Student: The target is a glutathione peroxidase from Gammaproteobacteria: MMHVHEYMFRSIRGVTLSLERWTGQPLLLVNTASESQFAHQLRKLQELNQEYMPSGLIVLGIPCNDFGDKEPLDGDDLDAHYWDTHRVNFPITEKVEIIGPRPHPLFIALREEYSNDILPTGNFFKYLFDREGDLLEHWPSEIEPDDSAVHHQIERNVSSWYL

The starting design is an 81-residue minibinder: MLERLKAMSLEELKAYFDREIEEHGLPPAVIASNNAFKNNLEMIRATDRNPDVLSPQSRALWDKVIEAHYRRVQAAIEAAR

Co-folded model of the target and the binder:
Amino acid sequence: MMHVHEYMFRSIRGVTLSLERWTGQPLLLVNTASESQFAHQLRKLQELNQEYMPSGLIVLGIPCNDFGDKEPLDGDDLDAHYWDTHRVNFPITEKVEIIGPRPHPLFIALREEYSNDILPTGNFFKYLFDREGDLLEHWPSEIEPDDSAVHHQIERNVSSWYL
Amino acid sequence: MLERLKAMSLEELKAYFDREIEEHGLPPAVIASNNAFKNNLEMIRATDRNPDVLSPQSRALWDKVIEAHYRRVQAAIEAAR
């Protein structure tokens, strides 16, 4: 069984980002693309971050160009775009592949555990992992971060664990 | 007290809450919450472009994280009586 906290990325600034540091905290992972028709969701994810980080939620953005070439920027330009244009201050990884020739190990493990159907088929798929690193729920692109279903699942998994 | 906490450094905040948990013998769930609190403040500082002077949005989140944790710890102290 895969546990999300066992994986690592490089941050958008090129520093090692081990998810192990967030063991015991729920994580919302989202594959992002800043030039997608869904890019407005970045600000809604920032709003989720502002609302739920005090309760222990970690929002993690994972830039990916695999779904329609909607994340073409790299390096410092990518970092500046997320900060300056979208005002994102939750953690963002370096750009990764999900369905390309070298998928990030987390997505390989997801496919192996839950089949190919679990993987994103578009930009802004959302995956909620519990405090133990197990997948609780996922949502496709069309489900907005402010959807009541998303809030409901987050609230069930943050409030009960903080007292 | 909350205004004092908002004026503290990260290291002072860690020490304050570690002491409160120890002095009141608070349970493992509060210790876990305290670890999450520390991680959250570290992450807010790490993701800001100027870690010495937080941007307004990062400062707002920082203060919310402190307030929420203070309230949780105070509630846990009250429940332990």

How does it sit on the target?

Tutor: All structures and binding effects here come from computation, not measurement. The binder uses helices 3 and 4 and the loop between them. Its M43, I44 and L61 gather around target M53, while V65 and A68 cover target P54. In the loop, binder R49 forms a salt bridge with target D79 and rests on target W83, close to the like-charged target R13.

Student: Should I worry that A36N, R49I and V65I might wreck binding?

Tutor: Yes, binding is predicted to worsen. Isoleucine at 49 still meets target W83 but cannot pair with D79. Binder N36 loses target Y162, and binder N40 loses its hydrogen bond to target Q25. Binder I65 gains contact with target M53, apparently too little to compensate. The starting design remains the current lead.

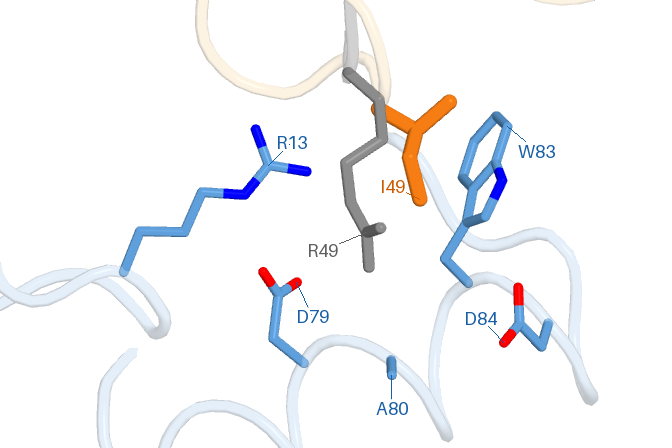
R49I near target R13, D79 and W83, with the old side chain gray, the new one orange and target residues blue. Here and below, any dashes link polar atoms that lie close in one sampled model; the text goes by what most predictions agree on, which may be fewer bonds.

Student: Do S33Q and S55D improve binding?

Tutor: Yes, in the prediction. On helix 3, S33 only grazes target Y162, whereas the longer glutamine lies against target W161 and hydrogen-bonds to its backbone. Loop residue D55 touches target W83 as serine did. The contacts point toward Q33, but the trial doesn't separate the mutations. Both enter the current lead.

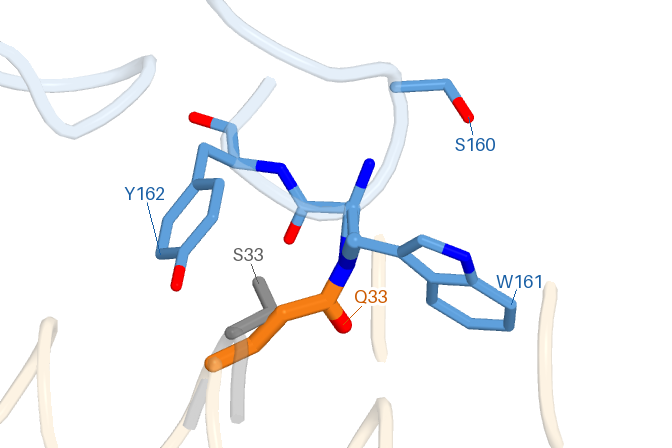
S33Q beside target S160, W161 and Y162.

Student: Is a variant with E42R, Q57L and L61Q expected to keep, gain or lose binding?

Tutor: It is likely to lose binding. Reversing the charge at 42 removes a salt bridge to target R21. On helix 4, L57 touches target N89 but gives up glutamine's hydrogen bonds to target R43, Q50 and R87, and Q61 no longer reaches target P54.

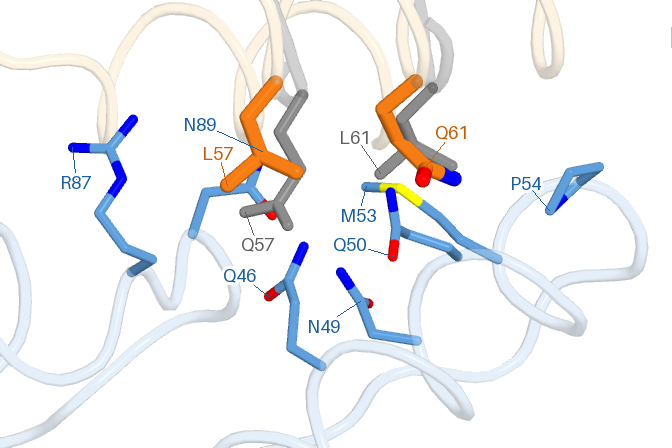
L61Q and Q57L among target Q46, Q50, M53, P54, R87 and N89.

Student: True or false: Q33M, E42Q and R49V make a weaker binder.

Tutor: True, it is predicted to be far weaker. M33 stays against target W161 without the hydrogen bond, neutral Q42 cannot form the salt bridge to target R21, and V49 makes no lasting contact. Nearby, binder T47 loses its bonds to target R13 and N89, suggesting that this whole edge loosens.

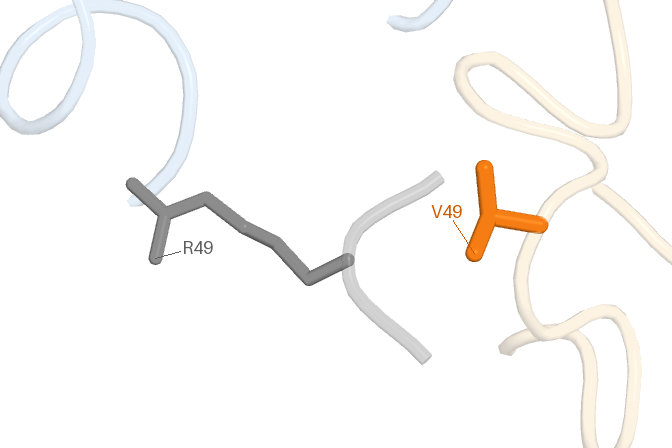
R49V, with the old binder laid onto the new pose.

Student: Are E42M, R49G and L61E cause for concern?

Tutor: Yes, predicted binding is far worse. The binder cannot be placed reliably, so its new contacts are unknown. Plausibly, it suffers from losing the salt bridges to target R21 and D79 while bringing a charge to where leucine covered target M53 and P54.

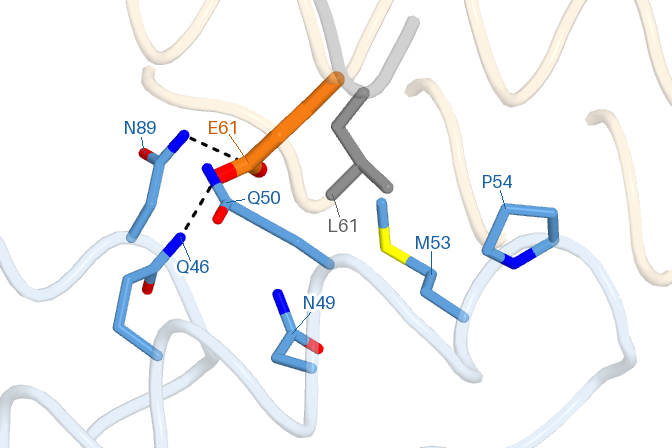
L61E with target Q50, M53 and P54.

Student: Does pairing Q33F with D48E improve binding?

Tutor: No, modelled binding gets worse. Phenylalanine keeps contact with target W161 but cannot hydrogen-bond to it through its side chain. In the loop, position 48 trades contact with target W83 for a bond from its backbone to target R13. Either loss could matter.

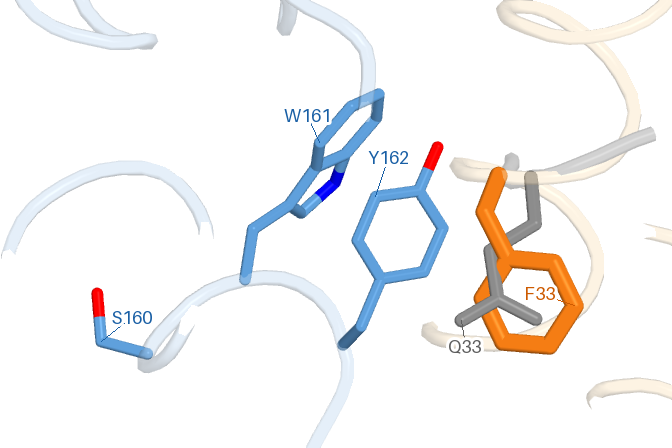
Q33F next to target S160, W161 and Y162.

Student: Would R49K, Q57Y and R72A keep, gain or lose binding?

Tutor: They are predicted to lose a great deal. K49 stays positive and touches target W83, yet misses the salt bridge to D79. Y57 retains only its backbone bond to target Q50. On helix 4, A72 touches target Y162 but lacks arginine's bond to the backbone of target P54.

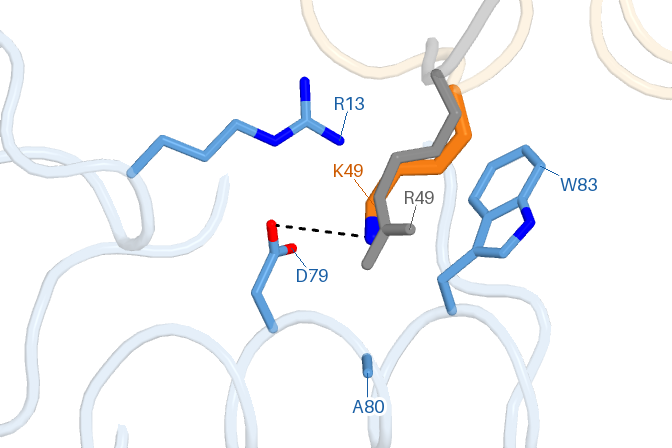
R49K near target R13, D79 and W83.

Student: True or false: N40H, M43W and A60H weaken binding.

Tutor: True, by a large predicted margin. H40 preserves asparagine's hydrogen bonds, and position 60 still only skims target Q50. W43 reaches target L17 but leaves M53. Binder E42, D48 and V65 also lose contacts, so the bulky ring may be shifting the binder.

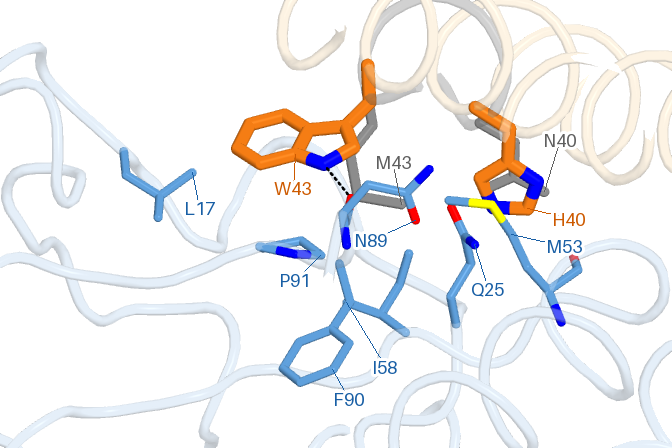
M43W and N40H among target L17, Q25, M53 and P91.

Student: I'm worried K64R and V65L might spoil binding. Should I be?

Tutor: Yes, it is expected to weaken. Locally, little suffers: R64 adds a bond to the backbone of target Q50, and L65 still covers target M53 and P54. But on helix 3, binder N40 loses its hydrogen bonds and E42 its salt bridge. Larger residues on one helix may unsettle the other.

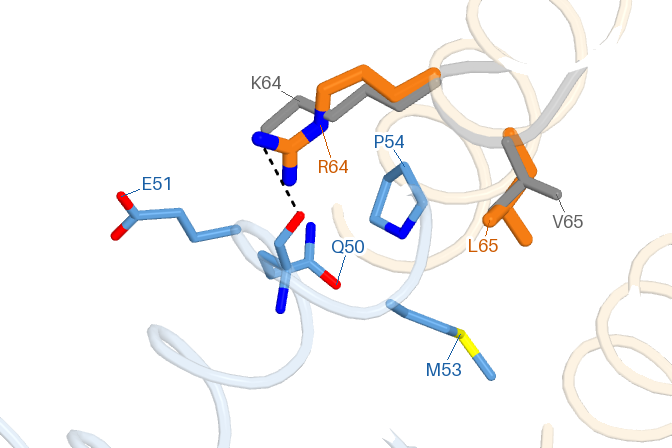
K64R and V65L beside target Q50, M53 and P54.

Student: Do L61W, A68N and R72Q improve binding?

Tutor: No, computed binding is far worse. The original residues all meet target P54 from helix 4. The variant has no trustworthy placement, so crowding by tryptophan or excess polarity around that proline is only a guess.

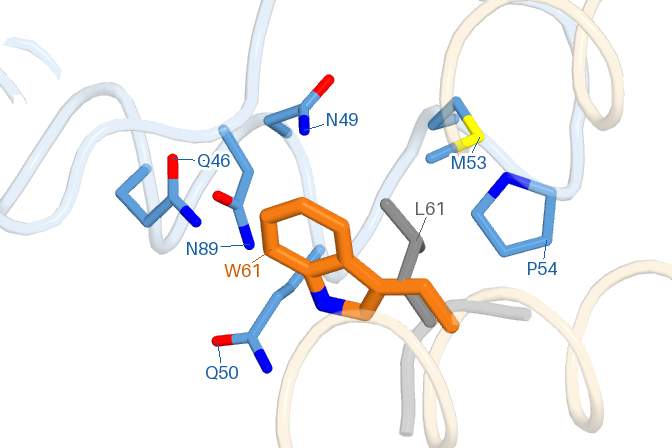
L61W with target Q50, M53, P54 and N89.

Student: Should I expect N35K, M43Q and R49H to keep, gain or lose binding?

Tutor: Expect a gain. Position 35, previously without a steady partner, now bonds to the backbone of target R21. Q43 keeps methionine's contacts with target M53 and P91, though not W22. H49 stays on target W83 and hydrogen-bonds to both R13 and D79, probably relieving the repulsion between arginines. All three mutations join the current lead, and none can take sole credit.

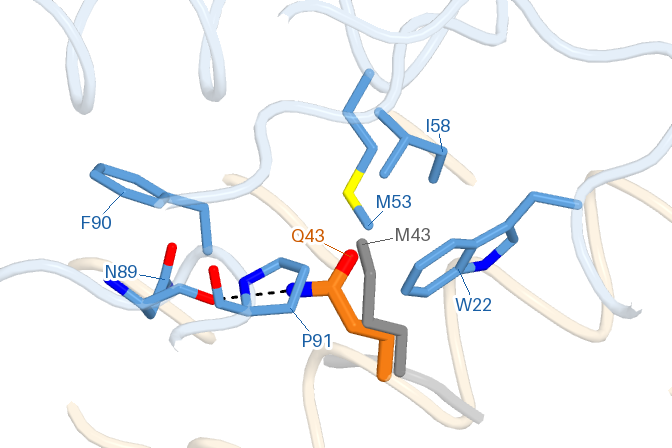
M43Q among target W22, M53 and P91.

Student: True or false: E42K, D48Y and L61Q give a weaker binder.

Tutor: True, much weaker in the prediction. K42 forfeits the salt bridge to target R21, Y48 leaves target W83, and Q61 exchanges target P54 for a bond to N89. The current lead's salt bridge between binder D55 and target R87 also disappears.

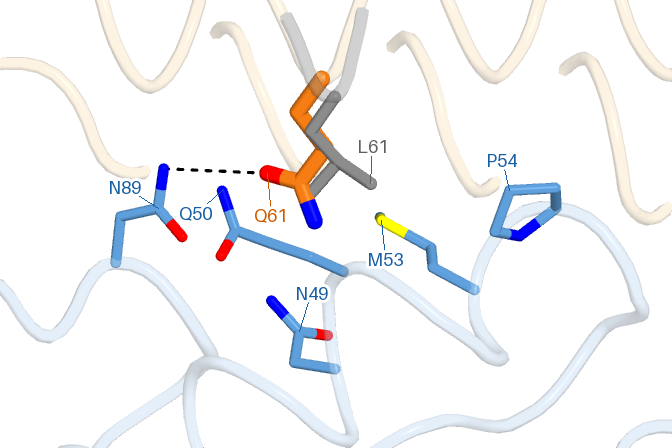
L61Q near target Q50, M53, P54 and N89.

Student: Should I fear for binding with T47D and D55Y?

Tutor: Yes, it is predicted to drop. At the end of helix 3, T47 bonds to target R13 and N89, whereas aspartate holds no stable contact. Y55 still lies on target W83 but has no charge to pair with R87.

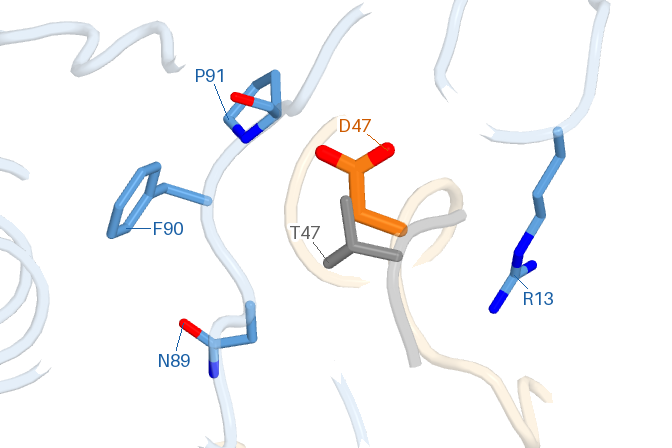
T47D beside target R13, N89, F90 and P91.

Student: Does combining A32M with Q43Y help binding?

Tutor: No, modelled binding worsens. Position 32 has no steady contact either way. Y43 reaches target L17 and W22 but abandons M53, much as tryptophan did. That repetition suggests a flexible chain suits this spot better than a large ring.

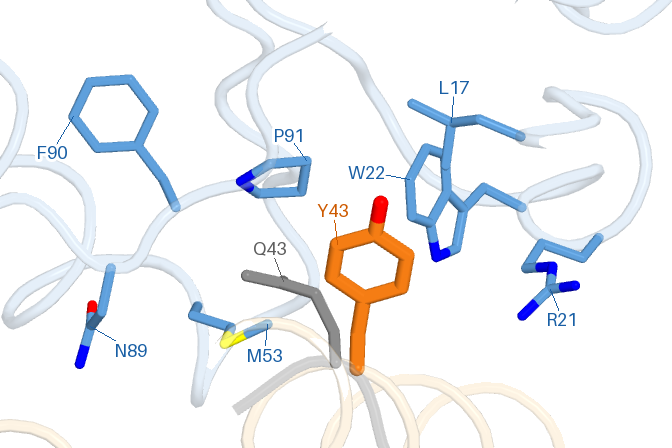
Q43Y among target L17, W22, M53 and P91.

Student: With N40S and A60E, is binding likely to hold, rise or fall?

Tutor: It is predicted to rise, and both mutations pass into the current lead. The contacts don't readily explain why. S40 stays against target M53 but drops asparagine's bonds to Q25 and M53, while E60 merely brushes target Q50. Binder N39 now bonds to target Q25 and binder H49 settles against target R13, which may compensate.

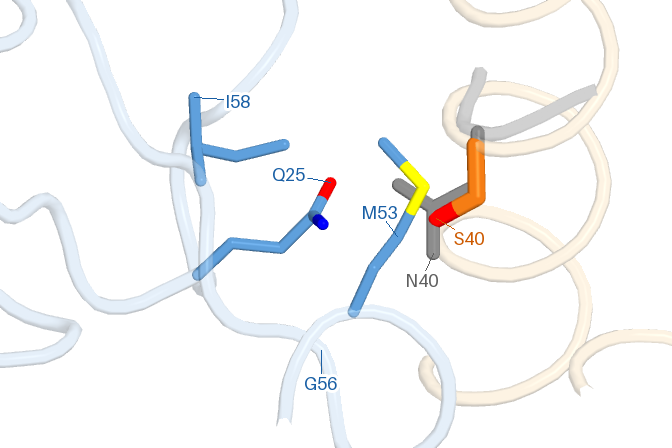
N40S near target Q25, M53, G56 and I58.

Student: True or false: N39L and E60M weaken the binder's hold.

Tutor: True, according to the prediction. On helix 3, N39 bonds to target Q25 and the R21 backbone and touches W22. Nonpolar leucine only rests against target R21. M60 finds no steady partner, and binder Q57 loses its bond to target R43.

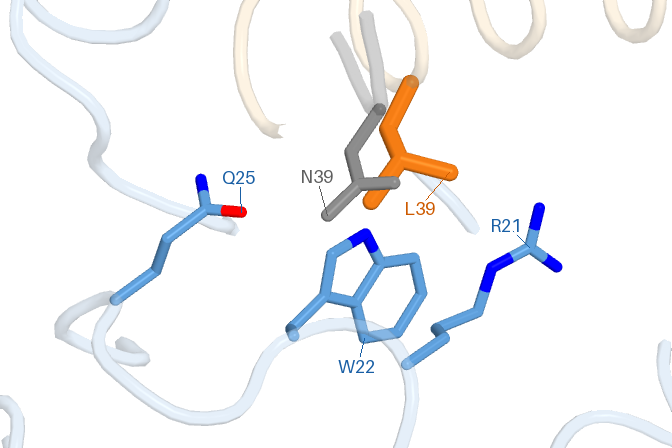
N39L beside target R21, W22 and Q25.

Student: Should D55S and E60A worry me?

Tutor: Yes, restoring these starting residues lowers predicted binding. S55 keeps target W83 but loses the R87 salt bridge, and A60 has no steady contact. Binder Q57 again lets go of target R43, and new contacts from binder T47, D48 and K64 apparently don't make up the difference.

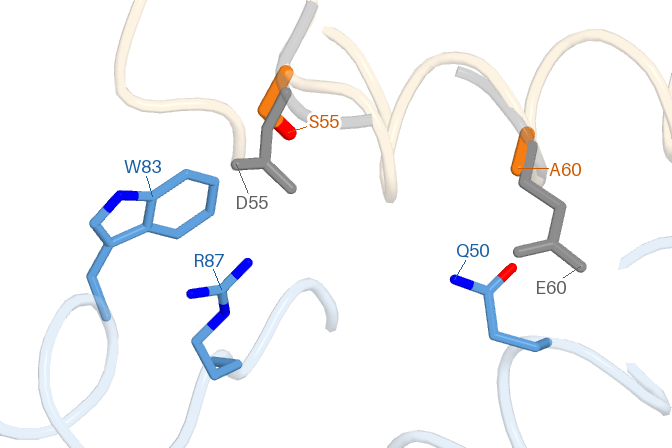
D55S and E60A with target Q50, W83 and R87.

Student: Do D48I and D55S improve binding?

Tutor: No, it is predicted to be far worse. Both loop aspartates lie against target W83, with D55 also pairing with target R87. I48 scarcely reaches the target and S55 disengages, so the loop seems to lose much of its grip.

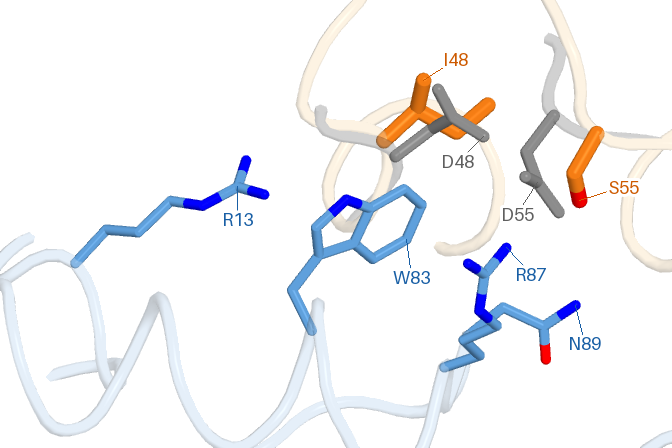
D48I and D55S near target R13, W83, R87 and N89.

Student: Which design comes out best overall?

Tutor: The one carrying S33Q, N35K, N40S, M43Q, R49H, S55D and A60E. It has a confidently modelled interface and is predicted to bind far better than the start: MLERLKAMSLEELKAYFDREIEEHGLPPAVIAQNKAFKNSLEQIRATDHNPDVLDPQSRELWDKVIEAHYRRVQAAIEAAR

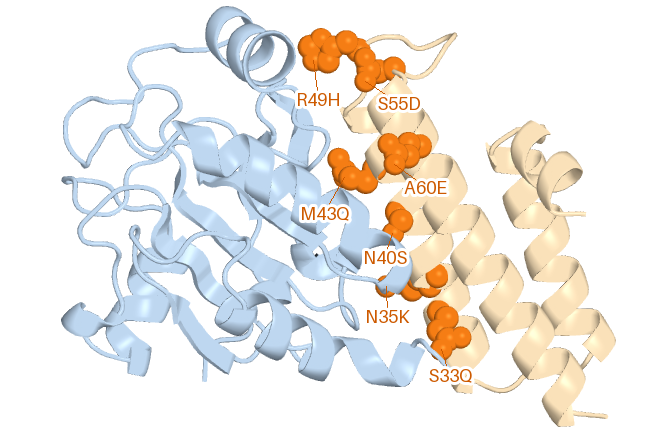
The final complex, with the target pale blue, the binder pale orange and side chains that differ from the start as orange spheres.

Student: What does this target want from a binder?

Tutor: Since the mutations come in groups, each preference is an inference. The predictions favor modest nonpolar side chains over target M53 and P54, supplied by binder I44, L61, V65 and A68, with small S40 and flexible Q43 alongside.

Around that center, they favor polar partners. Binder K35 and N39 bond to the backbone of target R21, Q57 to target R43, Q50 and R87, and R72 to the backbone of target P54. Binder Q33 lies against target W161, and T47 meets target R13 and N89. In the loop, they favor histidine at 49, linking target R13 and D79, and aspartates at 48 and 55 against target W83, with D55 pairing with target R87.

They disfavor large rings at binder position 43, polar or bulky replacements for L61, and hydrophobic replacements at 33, 39, 49 or 57. Variants that remove the acid at 42 or 55 also fare worse, although E42's salt bridge is not among the final design's contacts.